Nanobody recognition of an McjB C-terminal domain-containing protein

The target is the microcin J25-processing protein McjB C-terminal domain-containing protein from Pseudomonadota.

Target sequence: MDIERVILAAKLGRARKDAQVDTCSVFAAALYDLLSERGIHRTIVTAVKKGFQAWAHSVIEVEGRYYDSLGEFSAAIYRDRARIHPSVSLDIAYVPDSRDDCYEEEFVEMYNFYLKMLTKAAV

Starting nanobody, numbered sequentially along the chain: QLQLVESGGGLVQAGGSLRLSCTASGSTRNMGWFRQGPGKEREFVAYIGWSPDSTYYADSVKGRFTISRDNAKNTLYLQMNSLKSEDTAVYYCAAARPGSANLPVWGKGTRVTVSS

Structure prediction before any mutation:
Amino acid sequence: MDIERVILAAKLGRARKDAQVDTCSVFAAALYDLLSERGIHRTIVTAVKKGFQAWAHSVIEVEGRYYDSLGEFSAAIYRDRARIHPSVSLDIAYVPDSRDDCYEEEFVEMYNFYLKMLTKAAV
Amino acid sequence: QLQLVESGGGLVQAGGSLRLSCTASGSTRNMGWFRQGPGKEREFVAYIGWSPDSTYYADSVKGRFTISRDNAKNTLYLQMNSLKSEDTAVYYCAAARPGSANLPVWGKGTRVTVSS
């Protein structure tokens, strides 16, 4: 499966941006479950920006590559997305996390929406 | 609306220890400690994830500081040992809202002064 193609093809509308900030763990859980159904080894991790600024983000790791609602994620990709000047040090740590909060009642509708759109895009 | 209150700051001599606490008004997930020293920008100190309680530390505090929490008390801790003058700062607790790993909720801070 081309994971980035599936993510980019999913018709998430406004929720794509929400999954970058407010619902990133819920999106990660939906992607985790899609990949599980396909027998793909995956883990949920939290990307933590070292040094400056309070920043953390839920992503899915598959075979040393990372994914979020905008496709593949890396320090280089994040630097470009955030327009961080090349002279600024950027280092990202990946810390193991879980998907347990994605199954709380308040997120069921958003989780189901993400999973539905990802599943449709993966056909 | 989630609220965070830090406590445990104070004056301590270099080489000493302090334990900071951060009490949340409700359930929390991913949390962290940040600090701002005199004339400096706010910087990351320590992070704790959720289930498992995976931890990550800034290089400047690794081996000296320990982040932990007690979910039954909605309380995050920072044990600070072998304190140095460069650890002088206002320390802030930050928390993610459910559904996200981003840390948008912040306390008002607690002051730590390390004297030589």
């Amino acid at each position: 499966m081309d994971i980035e193609r599936v993510i980019l093809a999913a018709k998430l509308g406004r929720a794509r941006k929400d999954a970058q900030v407010d619902t990133c763990s819920v999106f990660a859980a939906a992607l985790y479950d899609l990949l599980s159904e396909r027998g793909i080894h995956r883990t949920i991790v939290t990307a933590v920006k070292k040094g400056f600024q309070a920043w953390a983000h839920s992503v899915i790791e598959v075979e040393g590559r990372y994914y979020d609602s905008l496709g593949e994620f890396s320090a280089a990709i994040y630097r470009d997305r955030a327009r961080i000047h090349p002279s600024v040090s950027l280092d990202i740590a990946y810390v193991p996390d879980s998907r347990d909060d994605c199954y709380e009642e308040e997120f069921v509708e958003m989780y189901n929406f993400y999973l539905k759109m990802l599943t449709k895009a993966a056909v | 609306q989630l609220q965070l209150v830090e406590s445990g700051g104070g004056l301590v001599q270099a080489g000493g220890s302090l334990r900071l606490s951060c009490t949340a008004s409700g359930s929390t997930r991913n949390m962290g400690w940040f600090r701002q020293g005199p004339g400096k920008e706010r910087e990351f100190v320590a992070y704790i994830g959720w289930s498992p309680d995976s931890t990550y530390y800034a290089d400047s505090v690794k081996g000296r500081f320990t982040i932990s929490r007690d979910n039954a008390k909605n309380t995050l801790y920072l044990q600070m040992n072998s304190l140095k003058s460069e650890d002088t700062a206002v320390y802030y607790c930050a928390a993610a809202r459910p559904g996200s790993a981003n840390l948008p909720v912040w306390g008002k801070g607690t002051r730590v002064t390390v004297s030589s």

All structures and outcomes described here are computed predictions, not measurements.

1. A design with threonine, tyrosine and tryptophan in place of binder Gly49, Ser54 and Tyr56 merits a look, because it impairs predicted binding. Originally, Ser54 hydrogen-bonds to the backbone of target Pro96, while Tyr56 bonds to target Lys50 and lies against Val48, Ala93 and Val95. The mutant cannot be placed reliably on the target, so crowding is only a guess.

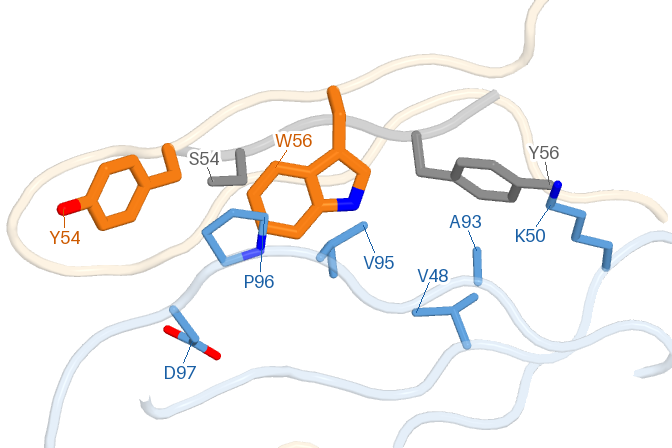
Tryptophan and tyrosine in place of Tyr56 and Ser54 near target Lys50 and Pro96, with old side chains gray, new ones orange and target residues blue. In every panel, a dashed line is a polar contact in that particular model; only those that persist from model to model count as bonds in the text.

2. The verdict on histidine in place of Asn30 and glutamine in place of Tyr47 is improved predicted binding. His30 keeps the hydrogen bond to target Asp97 and adds one to Thr46. Gln47 touches only target Val48, whereas tyrosine also covered Thr46 and Val95. Neither mutation can be credited alone, and both enter the baseline.

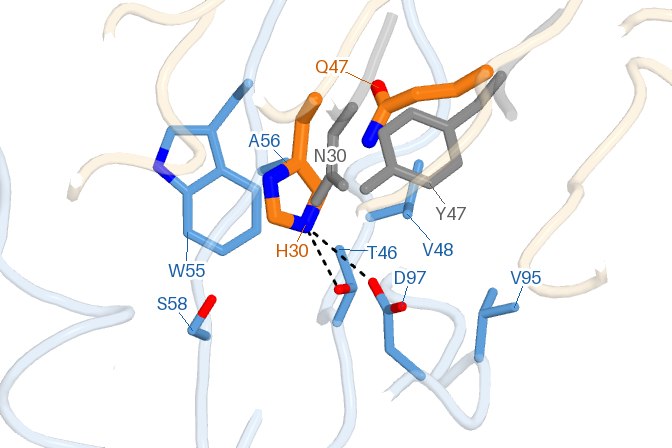
Glutamine and histidine in place of Tyr47 and Asn30, near target Thr46, Val48 and Asp97.

3. With tyrosine in place of Leu103, predicted affinity falls far below the baseline. The leucine rests against target Ala54. A larger, more polar ring may not fit there, but the mutant yields no dependable pose to confirm this.

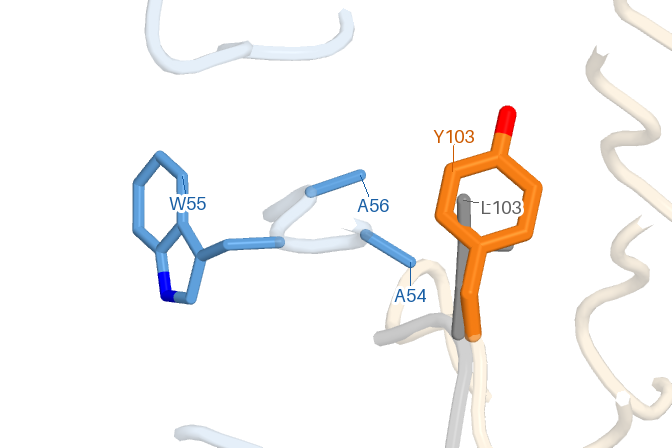
Tyrosine in place of Leu103, near target Ala54, Trp55 and Ala56.

4. The mutant with tyrosine in place of His30 looks like a step backward in predicted binding. It trades hydrogen bonds to target Thr46 and Asp97 for one to Ser58 and packing against Ala56. Binder Gln47 also loses touch with target Val48, suggesting that the larger ring disturbs its neighbours.

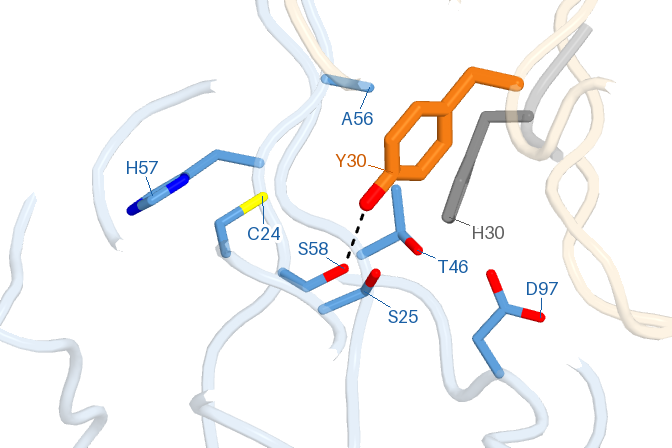
Tyrosine in place of His30, near target Thr46, Ser58 and Asp97.

5. As a variant of the baseline, the design with histidine, arginine and serine in place of Gln47, Trp50 and Ala96 is predicted to bind more strongly. In a shifted pose, His47 retains target Val48 and adds packing and a hydrogen bond with Trp55. Arg50 keeps a backbone bond to target Asp97 and forms a salt bridge with Asp100, which neutral tryptophan cannot do. Ser96 makes no lasting contact. All three mutations join the baseline, their separate shares unknown.

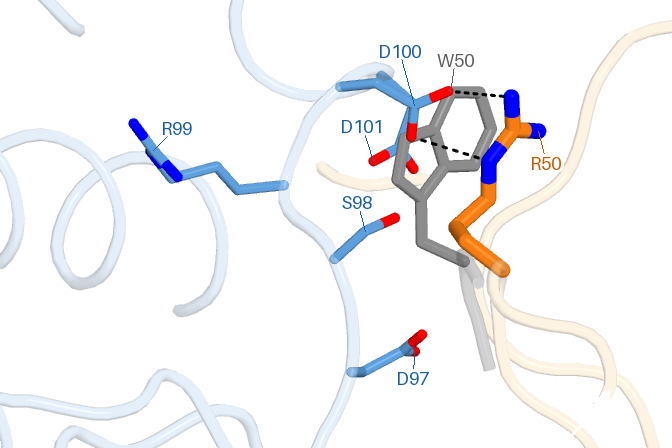
Arginine in place of Trp50, near target Asp97, Asp100 and Asp101.

6. The predicted affinity conferred by isoleucine, proline and glutamine in place of Ser51, Ser54 and Thr55 trails far behind the baseline. The serines' hydrogen bonds to target Asp97 and Pro96 give way to packing alone, while binder position 55 contributes little either way. This stretch of the target seems to prefer polar partners.

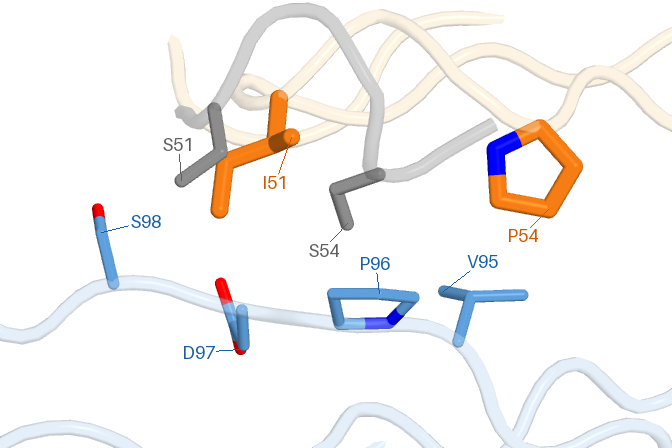
Isoleucine and proline in place of Ser51 and Ser54, near target Pro96 and Asp97.

7. Putting alanine, asparagine and tyrosine in place of Thr28, His30 and His47 is instructive, because it impairs predicted binding. Binder position 28 stays clear of the target. Asn30 and Tyr47 both bond to target Asp97, but binder residues 34, 47 and 94 all release target Trp55, a loss that may outweigh the new bonds.

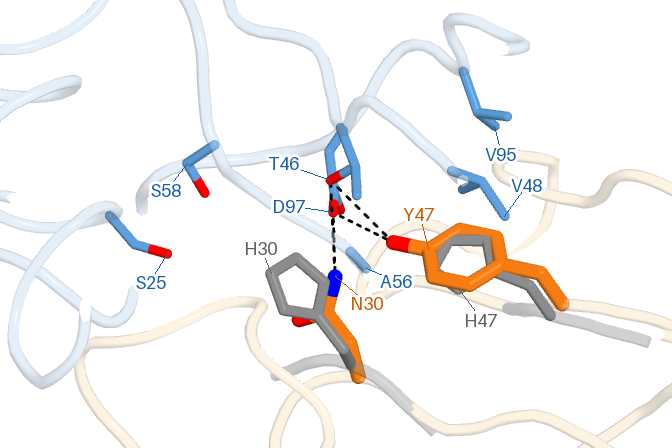
Tyrosine and asparagine in place of His47 and His30, near target Thr46, Val48 and Asp97.

8. The verdict on threonine in place of Ser27 is essentially unchanged predicted binding. Neither residue engages the target steadily, and the rearranged hydrogen bonds around target Asp97 have little apparent net effect. The baseline keeps serine.

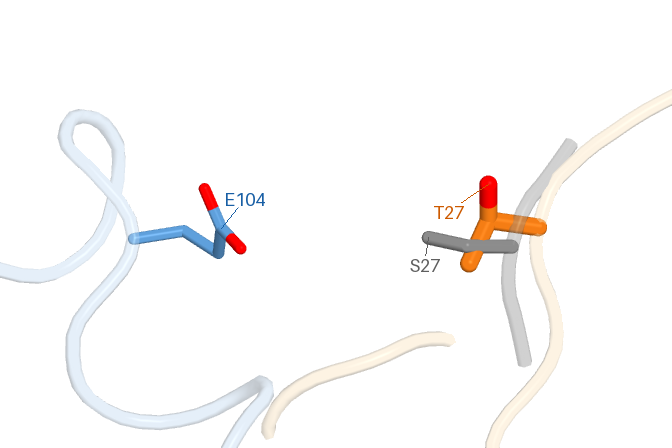
Threonine in place of Ser27, shown with target Glu104.

9. With tyrosine alone in place of His47, modelled affinity decreases from the baseline. Tyrosine retains target Val48 but bonds to Thr46 instead of Trp55, and binder Phe34 and Ala94 again lose that tryptophan. This reproduces the pattern of design 7 and suggests that the smaller histidine lets several side chains gather around the indole ring.

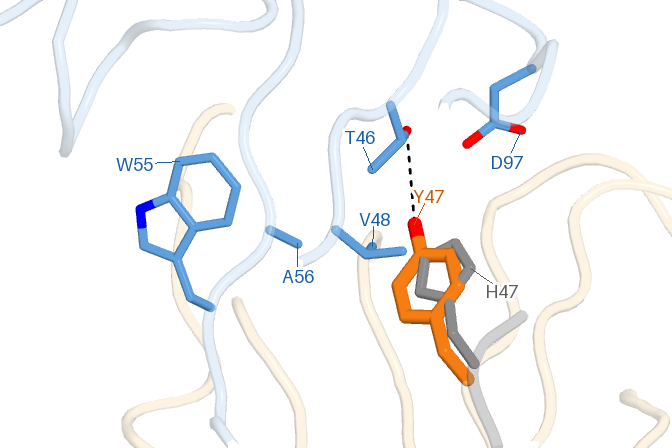
Tyrosine in place of His47, near target Thr46, Val48 and Trp55.

10. The mutant with serine in place of Pro104 looks like a large step backward in computed binding. Proline sits against target Ala54 and Trp55, whereas serine holds neither. The pose shifts and binder Phe34 also leaves target Trp55. Proline probably supplies both a nonpolar surface and a rigid loop.

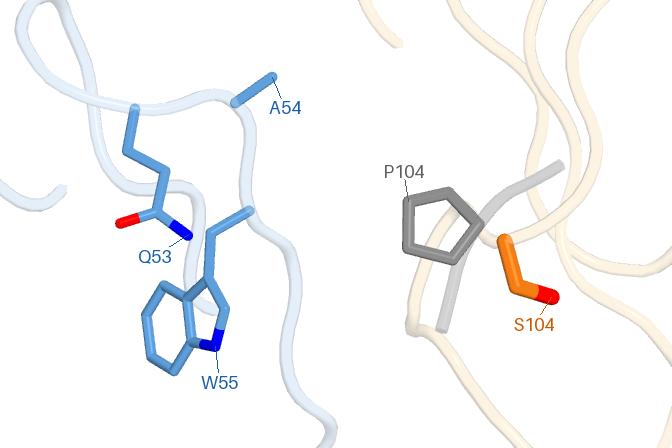
Serine in place of Pro104, near target Ala54 and Trp55.

11. As a variant of the baseline, the design with tyrosine, methionine and leucine in place of His30, Tyr56 and Pro104 is predicted to bind far more weakly. The binder shifts, and although Tyr30 gains target Val48, Leu104 finds no steady partner. Met56 reaches only target Val48, giving up Lys50, Ala93 and Val95. Any of the three mutations may contribute.

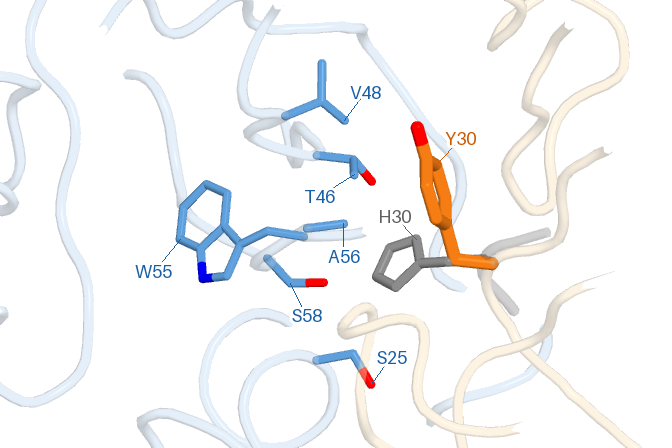
Tyrosine in place of His30, near target Thr46, Val48 and Ala56.

12. The expected affinity conferred by glycine, arginine and tryptophan in place of Arg29, Ser54 and Pro98 falls far short of the baseline. Glycine forfeits a salt bridge to target Asp101 and hydrogen bonds to Ser25 and Ser98. Arg54 lacks serine's bond to target Pro96. Trp98 keeps target Phe107 and gains Glu104 and a backbone bond to Ser25, apparently too little to repay the polar losses.

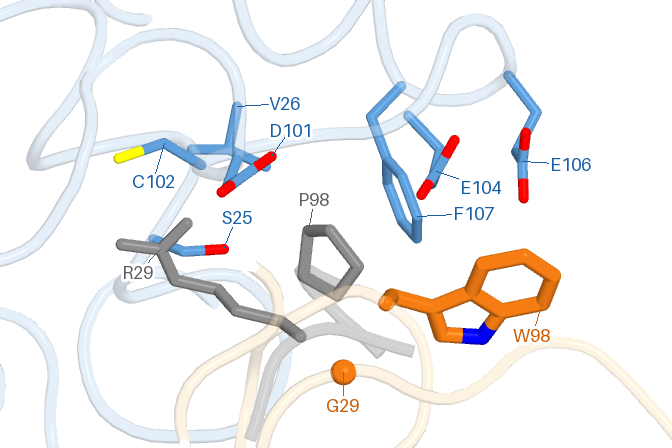
Tryptophan and glycine in place of Pro98 and Arg29, near target Ser25, Asp101 and Phe107.

13. A design with isoleucine, glutamine and alanine in place of Ser51, Ser54 and Thr55 deserves attention, because it greatly impairs predicted binding. The backbone bond at binder position 51 moves from target Asp97 to Ser98, Gln54 touches target Pro96 without bonding, and Ala55 has no stable contact. The pose shifts too. Together with design 6, this suggests that the small serines help align the loop.

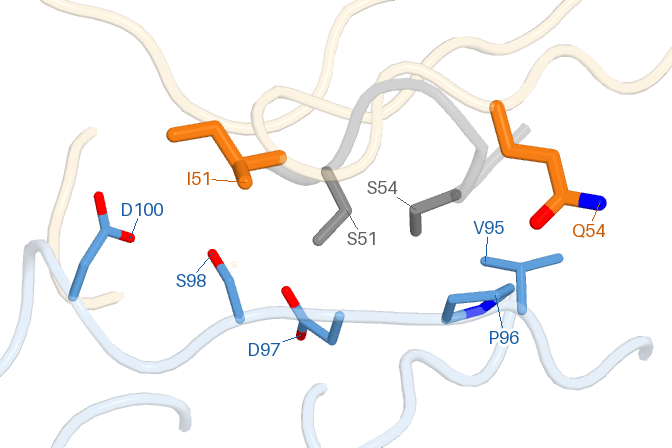
Isoleucine and glutamine in place of Ser51 and Ser54, near target Pro96, Asp97 and Ser98.

14. The verdict on asparagine in place of Arg29 and lysine in place of Arg50 is reduced predicted binding. Hydrogen bonds to target Ser25 and Asp97 survive, but the salt bridges to Asp101 and Asp100 disappear. Since lysine is still positive, arginine's reach and forked tip may matter as well as its charge.

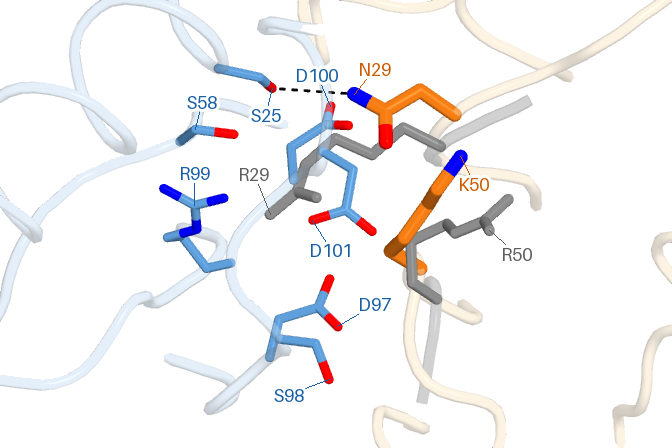
Asparagine and lysine in place of Arg29 and Arg50, near target Ser25, Asp100 and Asp101.

15. With asparagine in place of His30, predicted affinity increases over the baseline. Asn30 keeps target Ala56 but drops Thr46, and binder Ser100 loses a backbone bond to target Asp22, so the contacts do not explain the gain. A smaller residue may simply fit better, implying that histidine was not necessarily the useful mutation in design 2. Asn30 returns to the baseline.

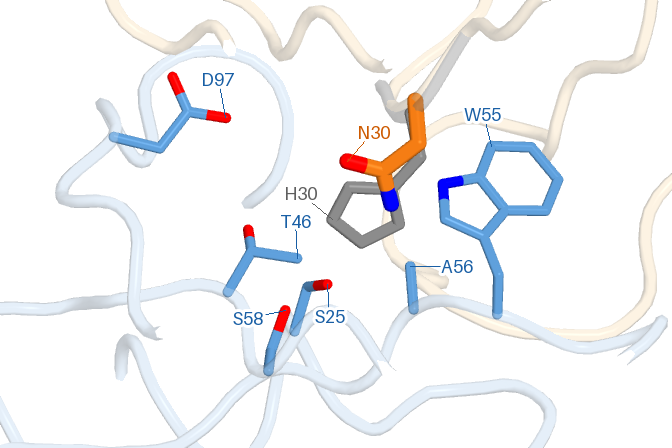
Asparagine in place of His30, near target Thr46 and Ala56.

16. The mutant with histidine in place of Gly49 looks like a major setback in predicted binding. Glycine only grazes target Asp97, whereas histidine bonds to Thr46, Asp97 and the Pro96 backbone. However, binder Phe34 loses its packing and His47 its bond with target Trp55, and binder Asn30 leaves target Ala56. The added bulk seems to displace more valuable contacts.

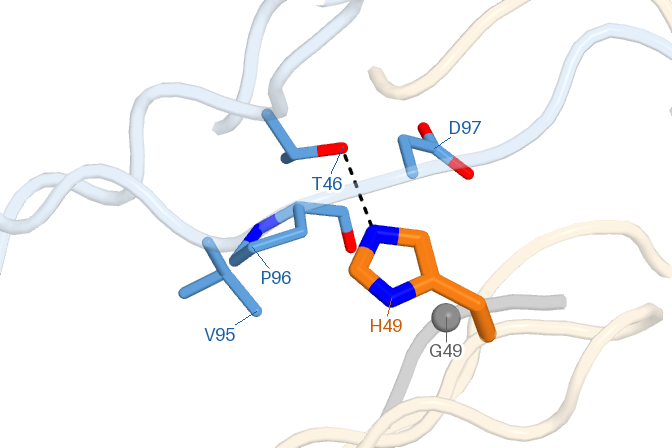
Histidine in place of Gly49, near target Thr46, Pro96 and Asp97.

Design 15 is the best overall, with a confidently modelled interface and far better predicted binding than the start. It carries histidine, arginine and serine in place of the original Tyr47, Trp50 and Ala96.

Final sequence: QLQLVESGGGLVQAGGSLRLSCTASGSTRNMGWFRQGPGKEREFVAHIGRSPDSTYYADSVKGRFTISRDNAKNTLYLQMNSLKSEDTAVYYCAASRPGSANLPVWGKGTRVTVSS

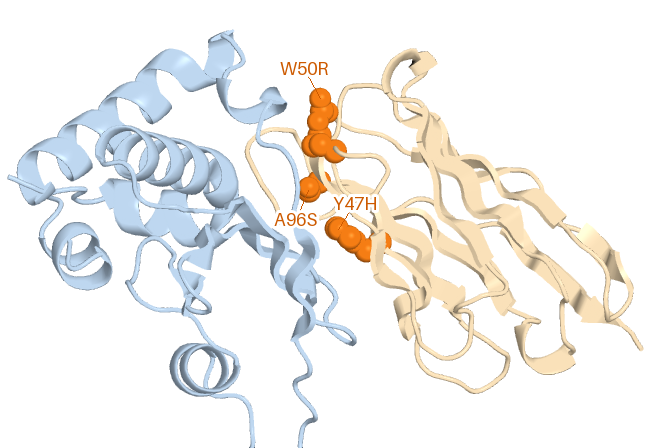
The final complex, with the target pale blue, the binder pale orange and side chains that differ from the start as orange spheres.

The predictions favor arginines at binder positions 29 and 50, facing the target's acidic Asp97, Asp100 and Asp101. Around target Trp55, they favor a compact hydrogen-bonding histidine at 47 and nonpolar packing from Phe34, Ala94 and Pro104. They also favor keeping binder Asn30, Gly49 and Leu103 and, on the evidence of combined mutations only, the small polar Ser51 and Ser54 and the aromatic Tyr56. They disfavor added bulk at binder positions 30, 49 and 103, loss of the salt bridges, and new hydrogen bonds gained at the expense of target Trp55.